I've been working through a computational run on a small five-helix binder, 92 residues long, aimed at a helix-turn-helix transcriptional regulator from Pseudomonadota. Proteins with this fold commonly bind DNA. Every pose, contact and binding effect below came out of modelled structures, so read each one as a prediction, not a measurement.

Target sequence: MKLSKALKAFAERAKESDTYWVERAKLDFAQGLEEQRIRAGMTYAAIAEKLGTSAAYISKVFRGDANLTIESMVKLARSTDSKVSIQIVNEKFDAQRWANTISAQAKSVPVQAIRTPTVVRIDKYRQNDDAPRAA

Starting binder: DFFEAFEEFFEDDEGFDEEARRLLRELFRMIRESWEYLSEENREIAQQITELFFRFIETGSEAAFEELRELLREHGPPEAARFFEEFWRRFE

Backbone model:
Amino acid sequence: MKLSKALKAFAERAKESDTYWVERAKLDFAQGLEEQRIRAGMTYAAIAEKLGTSAAYISKVFRGDANLTIESMVKLARSTDSKVSIQIVNEKFDAQRWANTISAQAKSVPVQAIRTPTVVRIDKYRQNDDAPRAA
Amino acid sequence: DFFEAFEEFFEDDEGFDEEARRLLRELFRMIRESWEYLSEENREIAQQITELFFRFIETGSEAAFEELRELLREHGPPEAARFFEEFWRRFE
């Protein structure tokens, strides 16, 4: 079917673009922050009040539509009694394979609820705050 | 027909990049709107929608794309469902 070929071409071009990875990083951060908000038992309004900011800003953050600075990410995380942990991994890094490796190592030491780290992609800040860099 | 129009729309490499980025941002917008539409009780569904979208992009799977469309039709806001139905109709 020609539709399936068109979808594959689109997906490949998306993976080659900074746009996909920037938007994905914004969404990944929002989802991780949502998990922490729920665990902290906080409303969006409580977070906005705690940070001294608007409900509109908080809504934008939690829907993954804000291009945040590192400082903003840290403040948001701390407002929910959490912290930011950043990993920059090889492009061919496979989070599922990494999780399977951890599980294999854990066979000798029972560890409940070992979680694959949520990877926050720093690339989302390039468009607003950072110039392209050699490193 | 639809396939031909789609490919002709992307005949220019620079035009293809621009249109691909536009479509990609619209897809992310629909995913974000689904998150706003789904309540805390339905958070697992919103996560599944997001995971299917990422799976589609990572693999190019038509099945993942169709599954994403069905979840958004069933659980997403009307705007998201209408967007994907128009998208699907265009390429069937």

In the starting model, the binder's helices 2 and 3 did most of the work. From helix 2, L24 sat against target F10, A14, T19 and Y20, while F28 covered target Y20, E23, R24 and L27. R32 paired its charge with target E23, though target K26, another positive charge, was close by. From helix 3, F56 rested on target L7 and F10, I57 on target A14, K15 and Y20, and F54 on target R24 and L27. Helices 4 and 5 added hydrophobic contacts around target L3 and L7. Overall, it was a greasy core with charged residues around it. Each variant below was built on the best design up to that point, which I'll call the incumbent.

The first variant was W35R, in the loop after helix 2. The old tryptophan lay against target Q31. Following W35R, the complex with the target was predicted to be far more stable, so R35 was carried forward. The new arginine hydrogen-bonded to target Q31 and rested on target L27, although binder R21 lost its contact with T19. A plausible reason is that arginine can hydrogen-bond to a polar glutamine and still lay its long chain on a leucine.

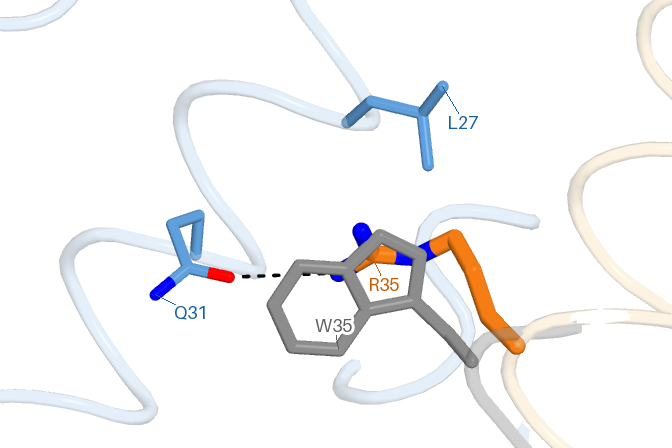
Close-up of W35R with target L27 and Q31, showing the old side chain in gray, the new one in orange and the target's residues in blue. Only one of the repeated predictions is pictured each time, with dashes for its possible hydrogen bonds; the text goes by what most predictions agree on, which may be fewer bonds.

Next came T50I on helix 3, where the threonine made only slight contact with target L27. Introduced into this binder, T50I was predicted to be a setback for binding, and T50 stayed. The isoleucine actually gained contacts, sitting against target L27 and Q31. Elsewhere, F56 lost target A11 and E58 lost its hydrogen bond to target Y20, but other contacts appeared, so the contacts don't clearly explain the result.

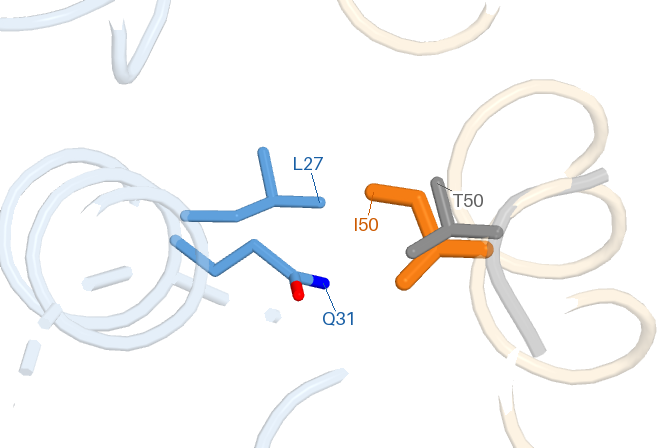
Close-up of T50I beside target L27 and Q31, with the old binder laid onto the new pose.

R32F changed a helix 2 arginine that, in the incumbent, formed salt bridges with target E23 and D65 and lay along R63 and G64. So, the R32F variant versus the incumbent: the variant was predicted to bind much weaker, and R32 was kept. The pose shifted, F32 touched only target L27, and binder D17 lost its salt bridge with target R13. The likely cost was the charge pairing, which a neutral phenylalanine can't supply.

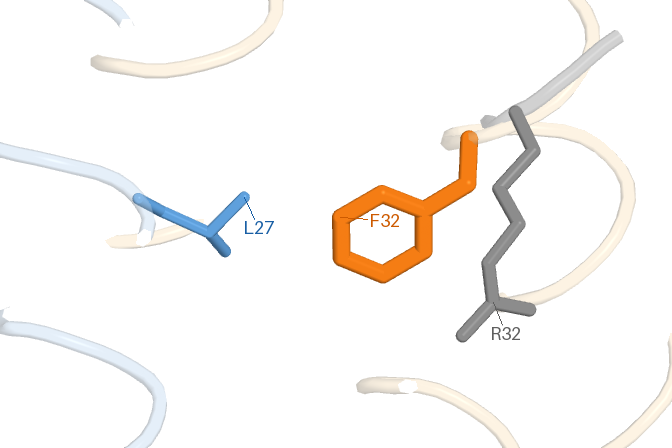
Close-up of R32F near target L27, with the old binder laid onto the new pose.

Another variant combined F28V on helix 2, E36Q in the following loop and G60D in the loop after helix 3. F28 covered target Y20, E23, R24 and L27, E36 made a salt bridge with target R63, and G60 only grazed K8 and A11. Following F28V, E36Q and G60D, the complex with the target was predicted to be far less stable, so none was kept. V28 reached only target E23, and Q36 still touched R63 but without the salt bridge. D60 did gain a salt bridge with target K15. Valine's smaller surface may have contributed, but the three effects can't be separated.

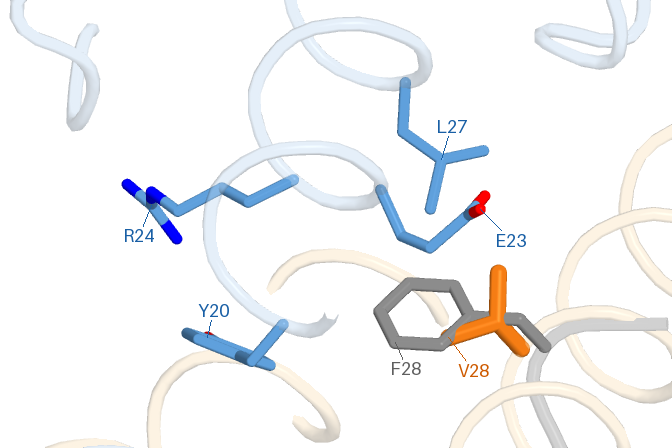
Close-up of F28V with target Y20, E23, R24 and L27.

F56A tested a helix 3 phenylalanine on its own. In the incumbent, F56 sat against target L7 and A11. Introduced into this binder, F56A was predicted to be a large setback for binding, and the phenylalanine stayed. The pose shifted, A56 kept only a faint contact with target A11, and E58 lost its contacts with target Y20. Alanine is probably just too small to replace the lost hydrophobic surface.

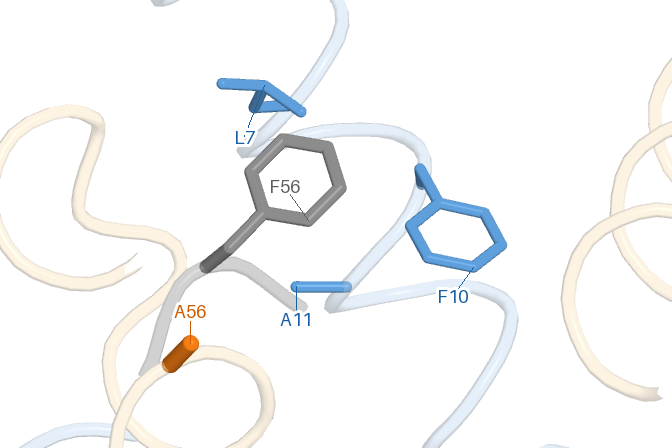
Close-up of F56A with target L7, F10 and A11.

R32V, F56L and E62D were then introduced together. R32 held the salt bridges to target E23 and D65, F56 sat on L7 and A11, and E62, on helix 4, hydrogen-bonded to target S4. So, the R32V, F56L and E62D variant versus the incumbent: much weaker binding was predicted, and all three were dropped. The binder settled into a different pose. L56 still reached target L7, but V32 and D62 had no lasting contact with the target. Valine can't form arginine's salt bridges, which may be part of the story, though the shares can't be divided.

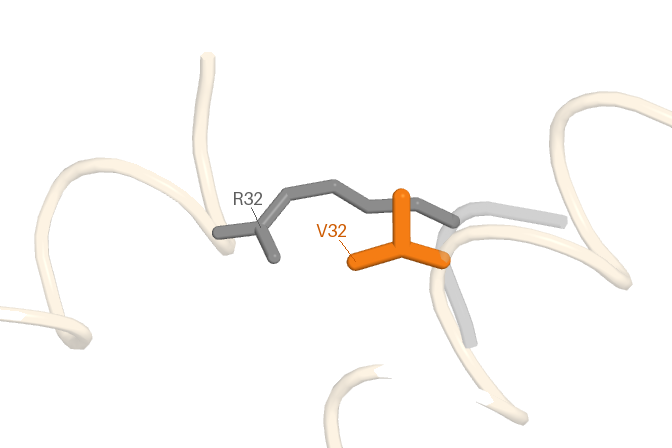
Close-up of R32V, with the old binder laid onto the new pose and no target residue close enough to be drawn.

F28Y, F56V and E92M came next. F28 and F56 were the aromatic residues already described, on helices 2 and 3, while E92, at the chain's end, had no stable contact with the target. Following F28Y, F56V and E92M, the complex with the target was predicted to be far less stable, and the incumbent stood. The model didn't settle on a trustworthy arrangement, so there are no new contacts to interpret and no way to say which substitution mattered most.

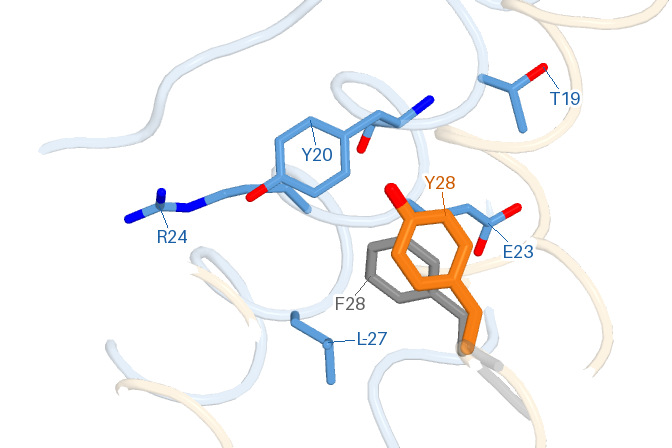
Close-up of F28Y, with the variant laid onto the earlier design's pose near target T19, Y20, E23, R24 and L27.

The next variant joined F54Q and I57V on helix 3 with W88F on helix 5. F54 touched target Y20, R24 and L27; I57 spanned F10, A11, A14, K15 and Y20; W88 sat on L3. Introduced into this binder, F54Q, I57V and W88F were together predicted to be a large setback for binding, and none was carried forward. Q54 kept only target R24 and V57 only Y20, while F88 still rested on L3. Less hydrophobic surface on helix 3 is a reasonable suspect, but no single substitution can be blamed.

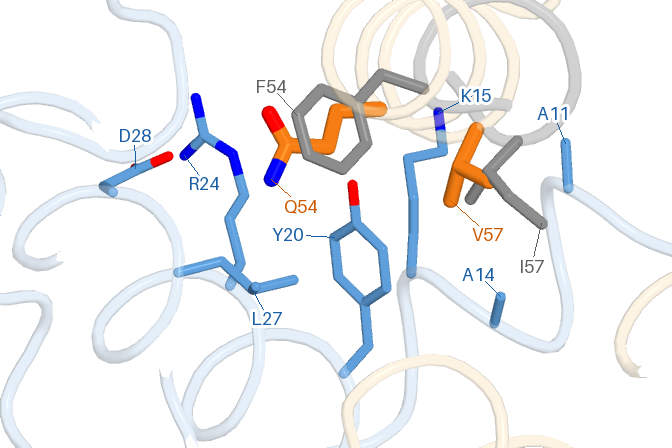
Close-up of F54Q and I57V with target residues including A11, A14, K15, Y20, R24 and L27.

F16Y, L24Y and R32F all fell on helix 2. F16 sat against target R13, L24 against F10, A14, T19 and Y20, and R32 held its salt bridges to E23 and D65. So, the F16Y, L24Y and R32F variant versus the incumbent: the variant was predicted to bind much weaker, so all three old residues stayed. Y16 gained a side-chain hydrogen bond to the backbone of target R13, but Y24 lost T19 and Y20, and F32 touched only L27. Losing arginine's charge pairs may again have hurt, though the other two changes blur the picture.

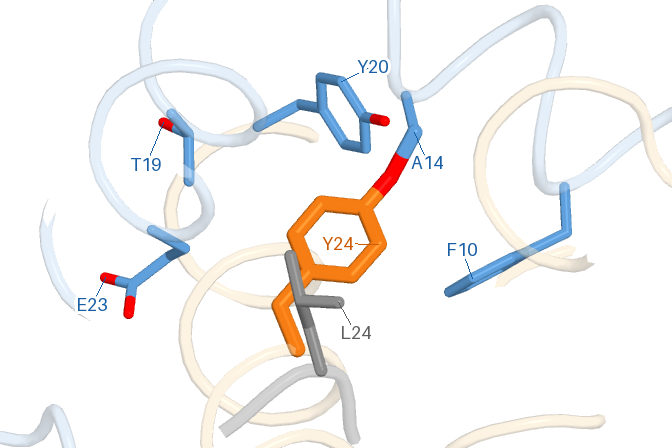
Close-up of L24Y with target F10, A14, T19, Y20 and E23, and the old binder laid onto the new pose.

F54K was tried alone. The phenylalanine touched target Y20, R24 and L27. Following F54K, the complex with the target was predicted to be far less stable, and F54 was kept. The pose changed. K54 formed a salt bridge with target D28 but also sat near R24, which carries the same positive charge. That repulsion, together with the lost aromatic surface, probably outweighed the new salt bridge.

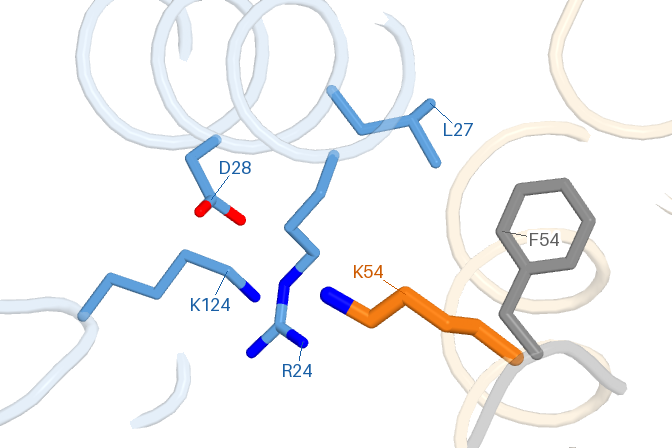
Close-up of F54K near target R24, L27 and D28, with the old binder laid onto the new pose.

R32F returned alongside I57M on helix 3 and R90Q on helix 5. R32 and I57 had the contacts described above, while R90 had no stable contact with the target. Introduced into this binder, R32F, I57M and R90Q were together predicted to be a large setback for binding, and the incumbent held. F32 lay against target L27, R63, G64 and D65. M57 kept A11 and Y20 and gained a backbone hydrogen bond to K15, and Q90 still touched nothing. E58 lost its contacts with target Y20. The missing charge pairs at position 32 are a possible cause, but not an isolated one.

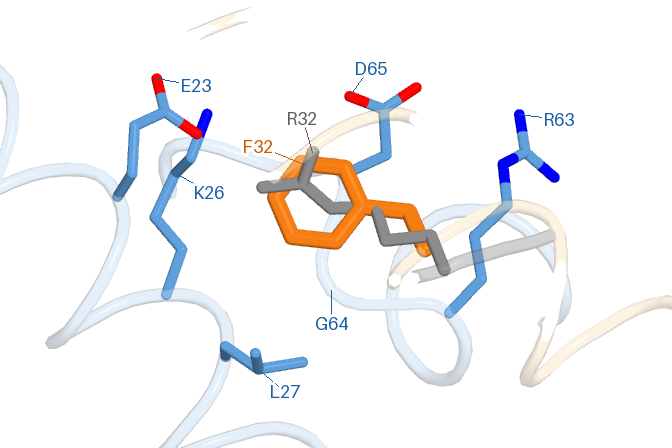
Close-up of R32F with target E23, K26, L27, R63, G64 and D65.

A20I, L24F and R32F formed another helix 2 set. A20 only brushed target F10, L24 sat against F10, A14, T19 and Y20, and R32 kept its salt bridges to E23 and D65. So, the A20I, L24F and R32F variant versus the incumbent: the variant was predicted to bind tighter, and all three joined R35 in the new incumbent. The pose shifted. I20 met target T19 and Y20, F24 covered Y20, E23, R24 and L27, and F32 reached A30, Q31, E34 and F62. Binder F2 also gained target K5, A6 and A9, while D17 lost its salt bridge with R13. The added hydrophobic surface probably helped, but the gain belongs to the set.

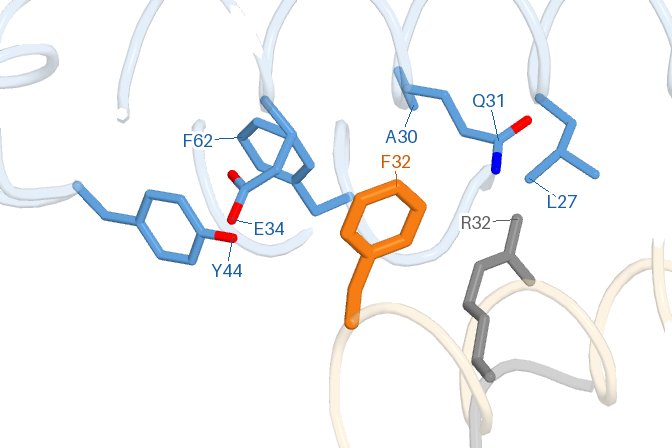
Close-up of R32F with target L27, A30, Q31, E34, Y44 and F62, and the old binder laid onto the new pose.

On this new incumbent, D17P on helix 2 was combined with Q47R and F54K on helix 3. D17 hydrogen-bonded to target S17 and T19, Q47 had no stable contact, and F54 now sat on R24. Following D17P, Q47R and F54K, the complex with the target was predicted to be far less stable, so none was kept. No reliable pose emerged, so the new contacts can't be read. Proline often disturbs helices, which may have mattered here, but the variant doesn't isolate it.

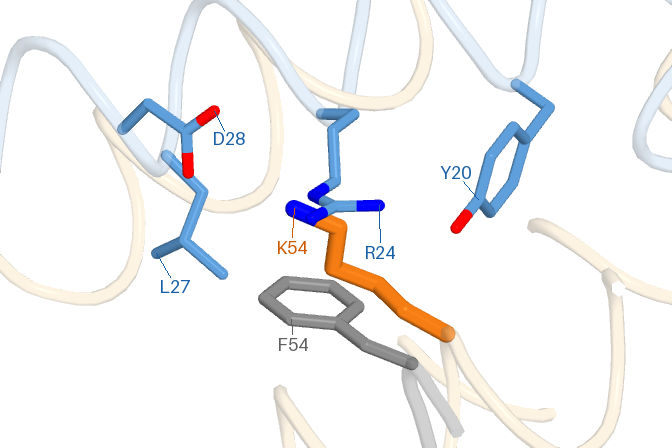
Close-up of F54K, with the variant laid onto the earlier design's pose near target Y20, R24, L27 and D28.

F2S, F54K and F91M touched helices 1, 3 and 5. F2 rested on target K5, A6 and A9, F54 on R24, and F91 on L3 and A6, with a backbone-to-backbone hydrogen bond to L3. Introduced into this binder, F2S, F54K and F91M were together predicted to be a large setback for binding, and all three phenylalanines stayed. In a different pose, S2 hydrogen-bonded to target E23, D65 and the backbone of G64. K54 paired with D28 but sat near R24, and M91 kept only L3. Small, polar serine can't replace phenylalanine's hydrophobic surface, though the blame is shared.

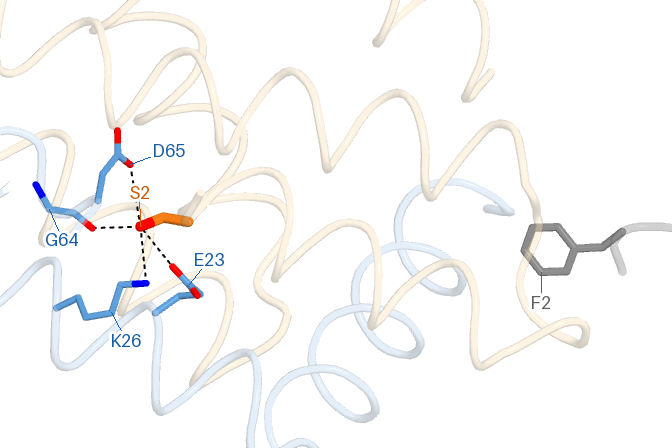
Close-up of F2S near target E23, K26, G64 and D65, with the old binder laid onto the new pose.

F28A and I31V on helix 2 were paired with F91M on helix 5. F28 now covered target K26, L27, F62, R63 and G64, I31 touched L27, and F91 had the L3 and A6 contacts just described. So, the F28A, I31V and F91M variant versus the incumbent: much weaker binding was predicted, and the incumbent stood. The model again gave no dependable pose, so no contacts can be compared. Two of the substitutions trimmed hydrophobic bulk, which may have hurt, but their effects can't be separated.

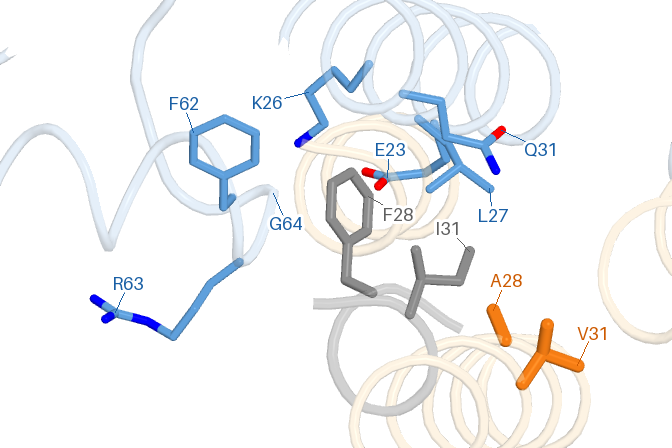
Close-up of F28A and I31V, with the variant laid onto the earlier design's pose near target residues including E23, K26, L27, Q31, F62 and R63.

I20T tested one of the recent additions alone. I20 sat against target T19 and Y20. Following I20T, the complex with the target was predicted to be far less stable, and the isoleucine stayed. The binder took up a different pose, in which T20 had no lasting contact with the target. Threonine is smaller and more polar, so it probably couldn't supply the same hydrophobic contact.

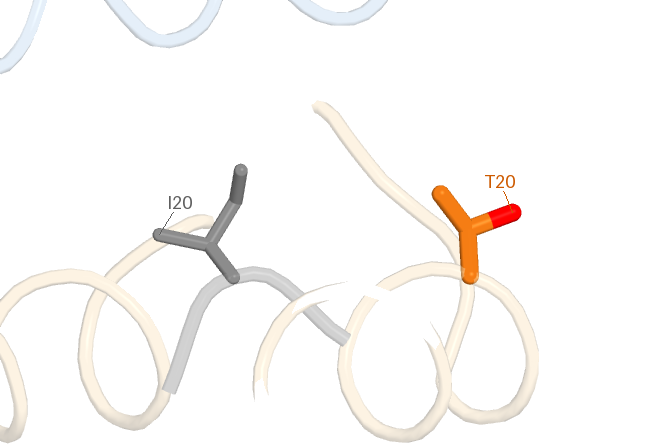
Close-up of I20T, with the old binder laid onto the new pose and no target residue close enough to be drawn.

A5L on helix 1 was joined by D13N and F16D on helix 2. A5 had no stable contact with the target, D13 made a salt bridge with R13, and F16 sat against F10, R13 and A14. Introduced into this binder, A5L, D13N and F16D were together predicted to be a large setback for binding, so none was kept. The pose shifted: L5 and D16 made no lasting contact, N13 only grazed R13, and F2 lost target K5, A6 and A9. Neutral asparagine can't form aspartate's salt bridge, but that is only one possible contributor.

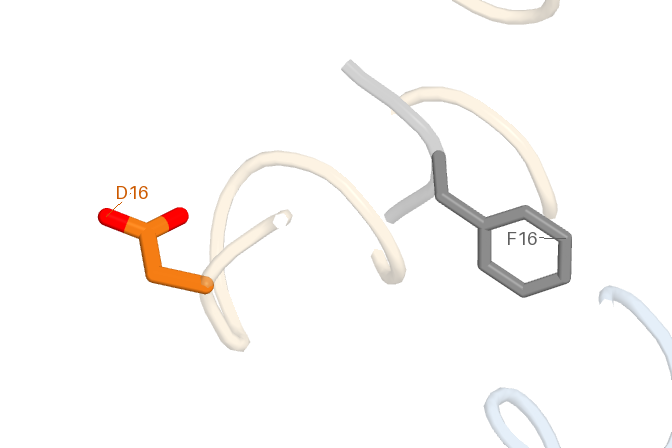
Close-up of F16D, with the old binder laid onto the new pose and no target residue close enough to be drawn.

F2I and F6Y on helix 1 were combined with F54L on helix 3. F2 sat on target K5, A6 and A9, F6 on A9 and F10, and F54 on R24. So, the F2I, F6Y and F54L variant versus the incumbent: the variant was predicted to bind weaker, and the incumbent was unchanged. In a shifted pose, I2 touched only target K2 and Y6 only F10, while L54 rested on R24 and L27. Binder E7 also lost its salt bridge with R13. Less aromatic contact from helix 1 may explain part of this, but the substitutions weren't separated.

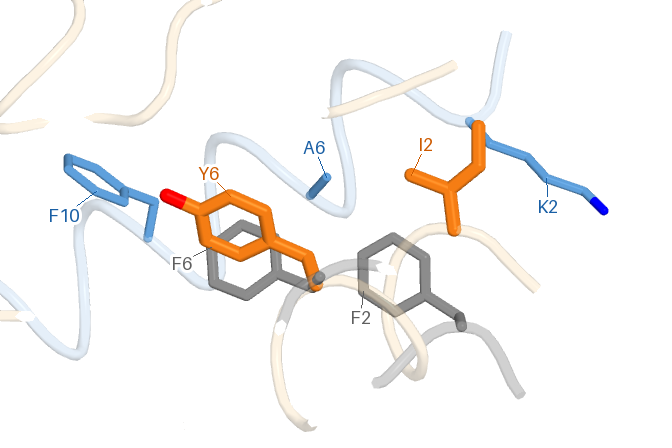
Close-up of F2I and F6Y near target K2, A6 and F10, with the old binder laid onto the new pose.

That left the design carrying W35R, A20I, L24F and R32F as the overall best, predicted to bind far better than the starting binder.

Final binder: DFFEAFEEFFEDDEGFDEEIRRLFRELFRMIFESREYLSEENREIAQQITELFFRFIETGSEAAFEELRELLREHGPPEAARFFEEFWRRFE

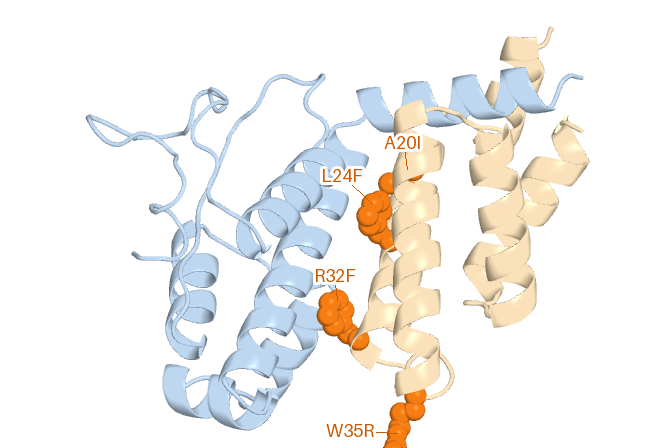
The whole final complex, with the target in pale blue, the binder in pale orange and the side chains that differ from the start shown as orange spheres.

So what does this target want? The predictions favored a broad hydrophobic face with charges placed around it. The clearest single-substitution evidence was at binder positions 56 and 20. Position 56 needed more than alanine near target L7, and phenylalanine served best among the versions tried. Once the pose had shifted, position 20 favored isoleucine over threonine beside target T19 and Y20.

Position 54 favored phenylalanine. Lysine did badly there alone and in company, and its closeness to target R24 is a sensible warning against positive charge. Position 28 also looks like a place for phenylalanine, since valine, tyrosine and alanine all sat in losing variants, though never alone. Similar caution applies to F2, F16, I57 and F91: keeping them is the safer bet, but no variant isolated their effects.

Position 32 depended on its surroundings. Arginine suited the original pose, where it paired with target E23 and D65, and phenylalanine alone did badly. Phenylalanine did well only alongside I20 and F24, when it reached target A30, Q31, E34 and F62. I'd treat those three as a set. At position 35, arginine was favored over tryptophan in the original pose, but its contact with target Q31 isn't part of the final interface, so its role there is unclear.

For the charged rim, acidic residues near target R13 make sense: E7 and D13 both form salt bridges with it in the final model. I'd avoid cutting back the large hydrophobic residues, putting positive charge beside R24, or assuming that an extra contact means better binding. T50I gained contacts and was still predicted to be worse.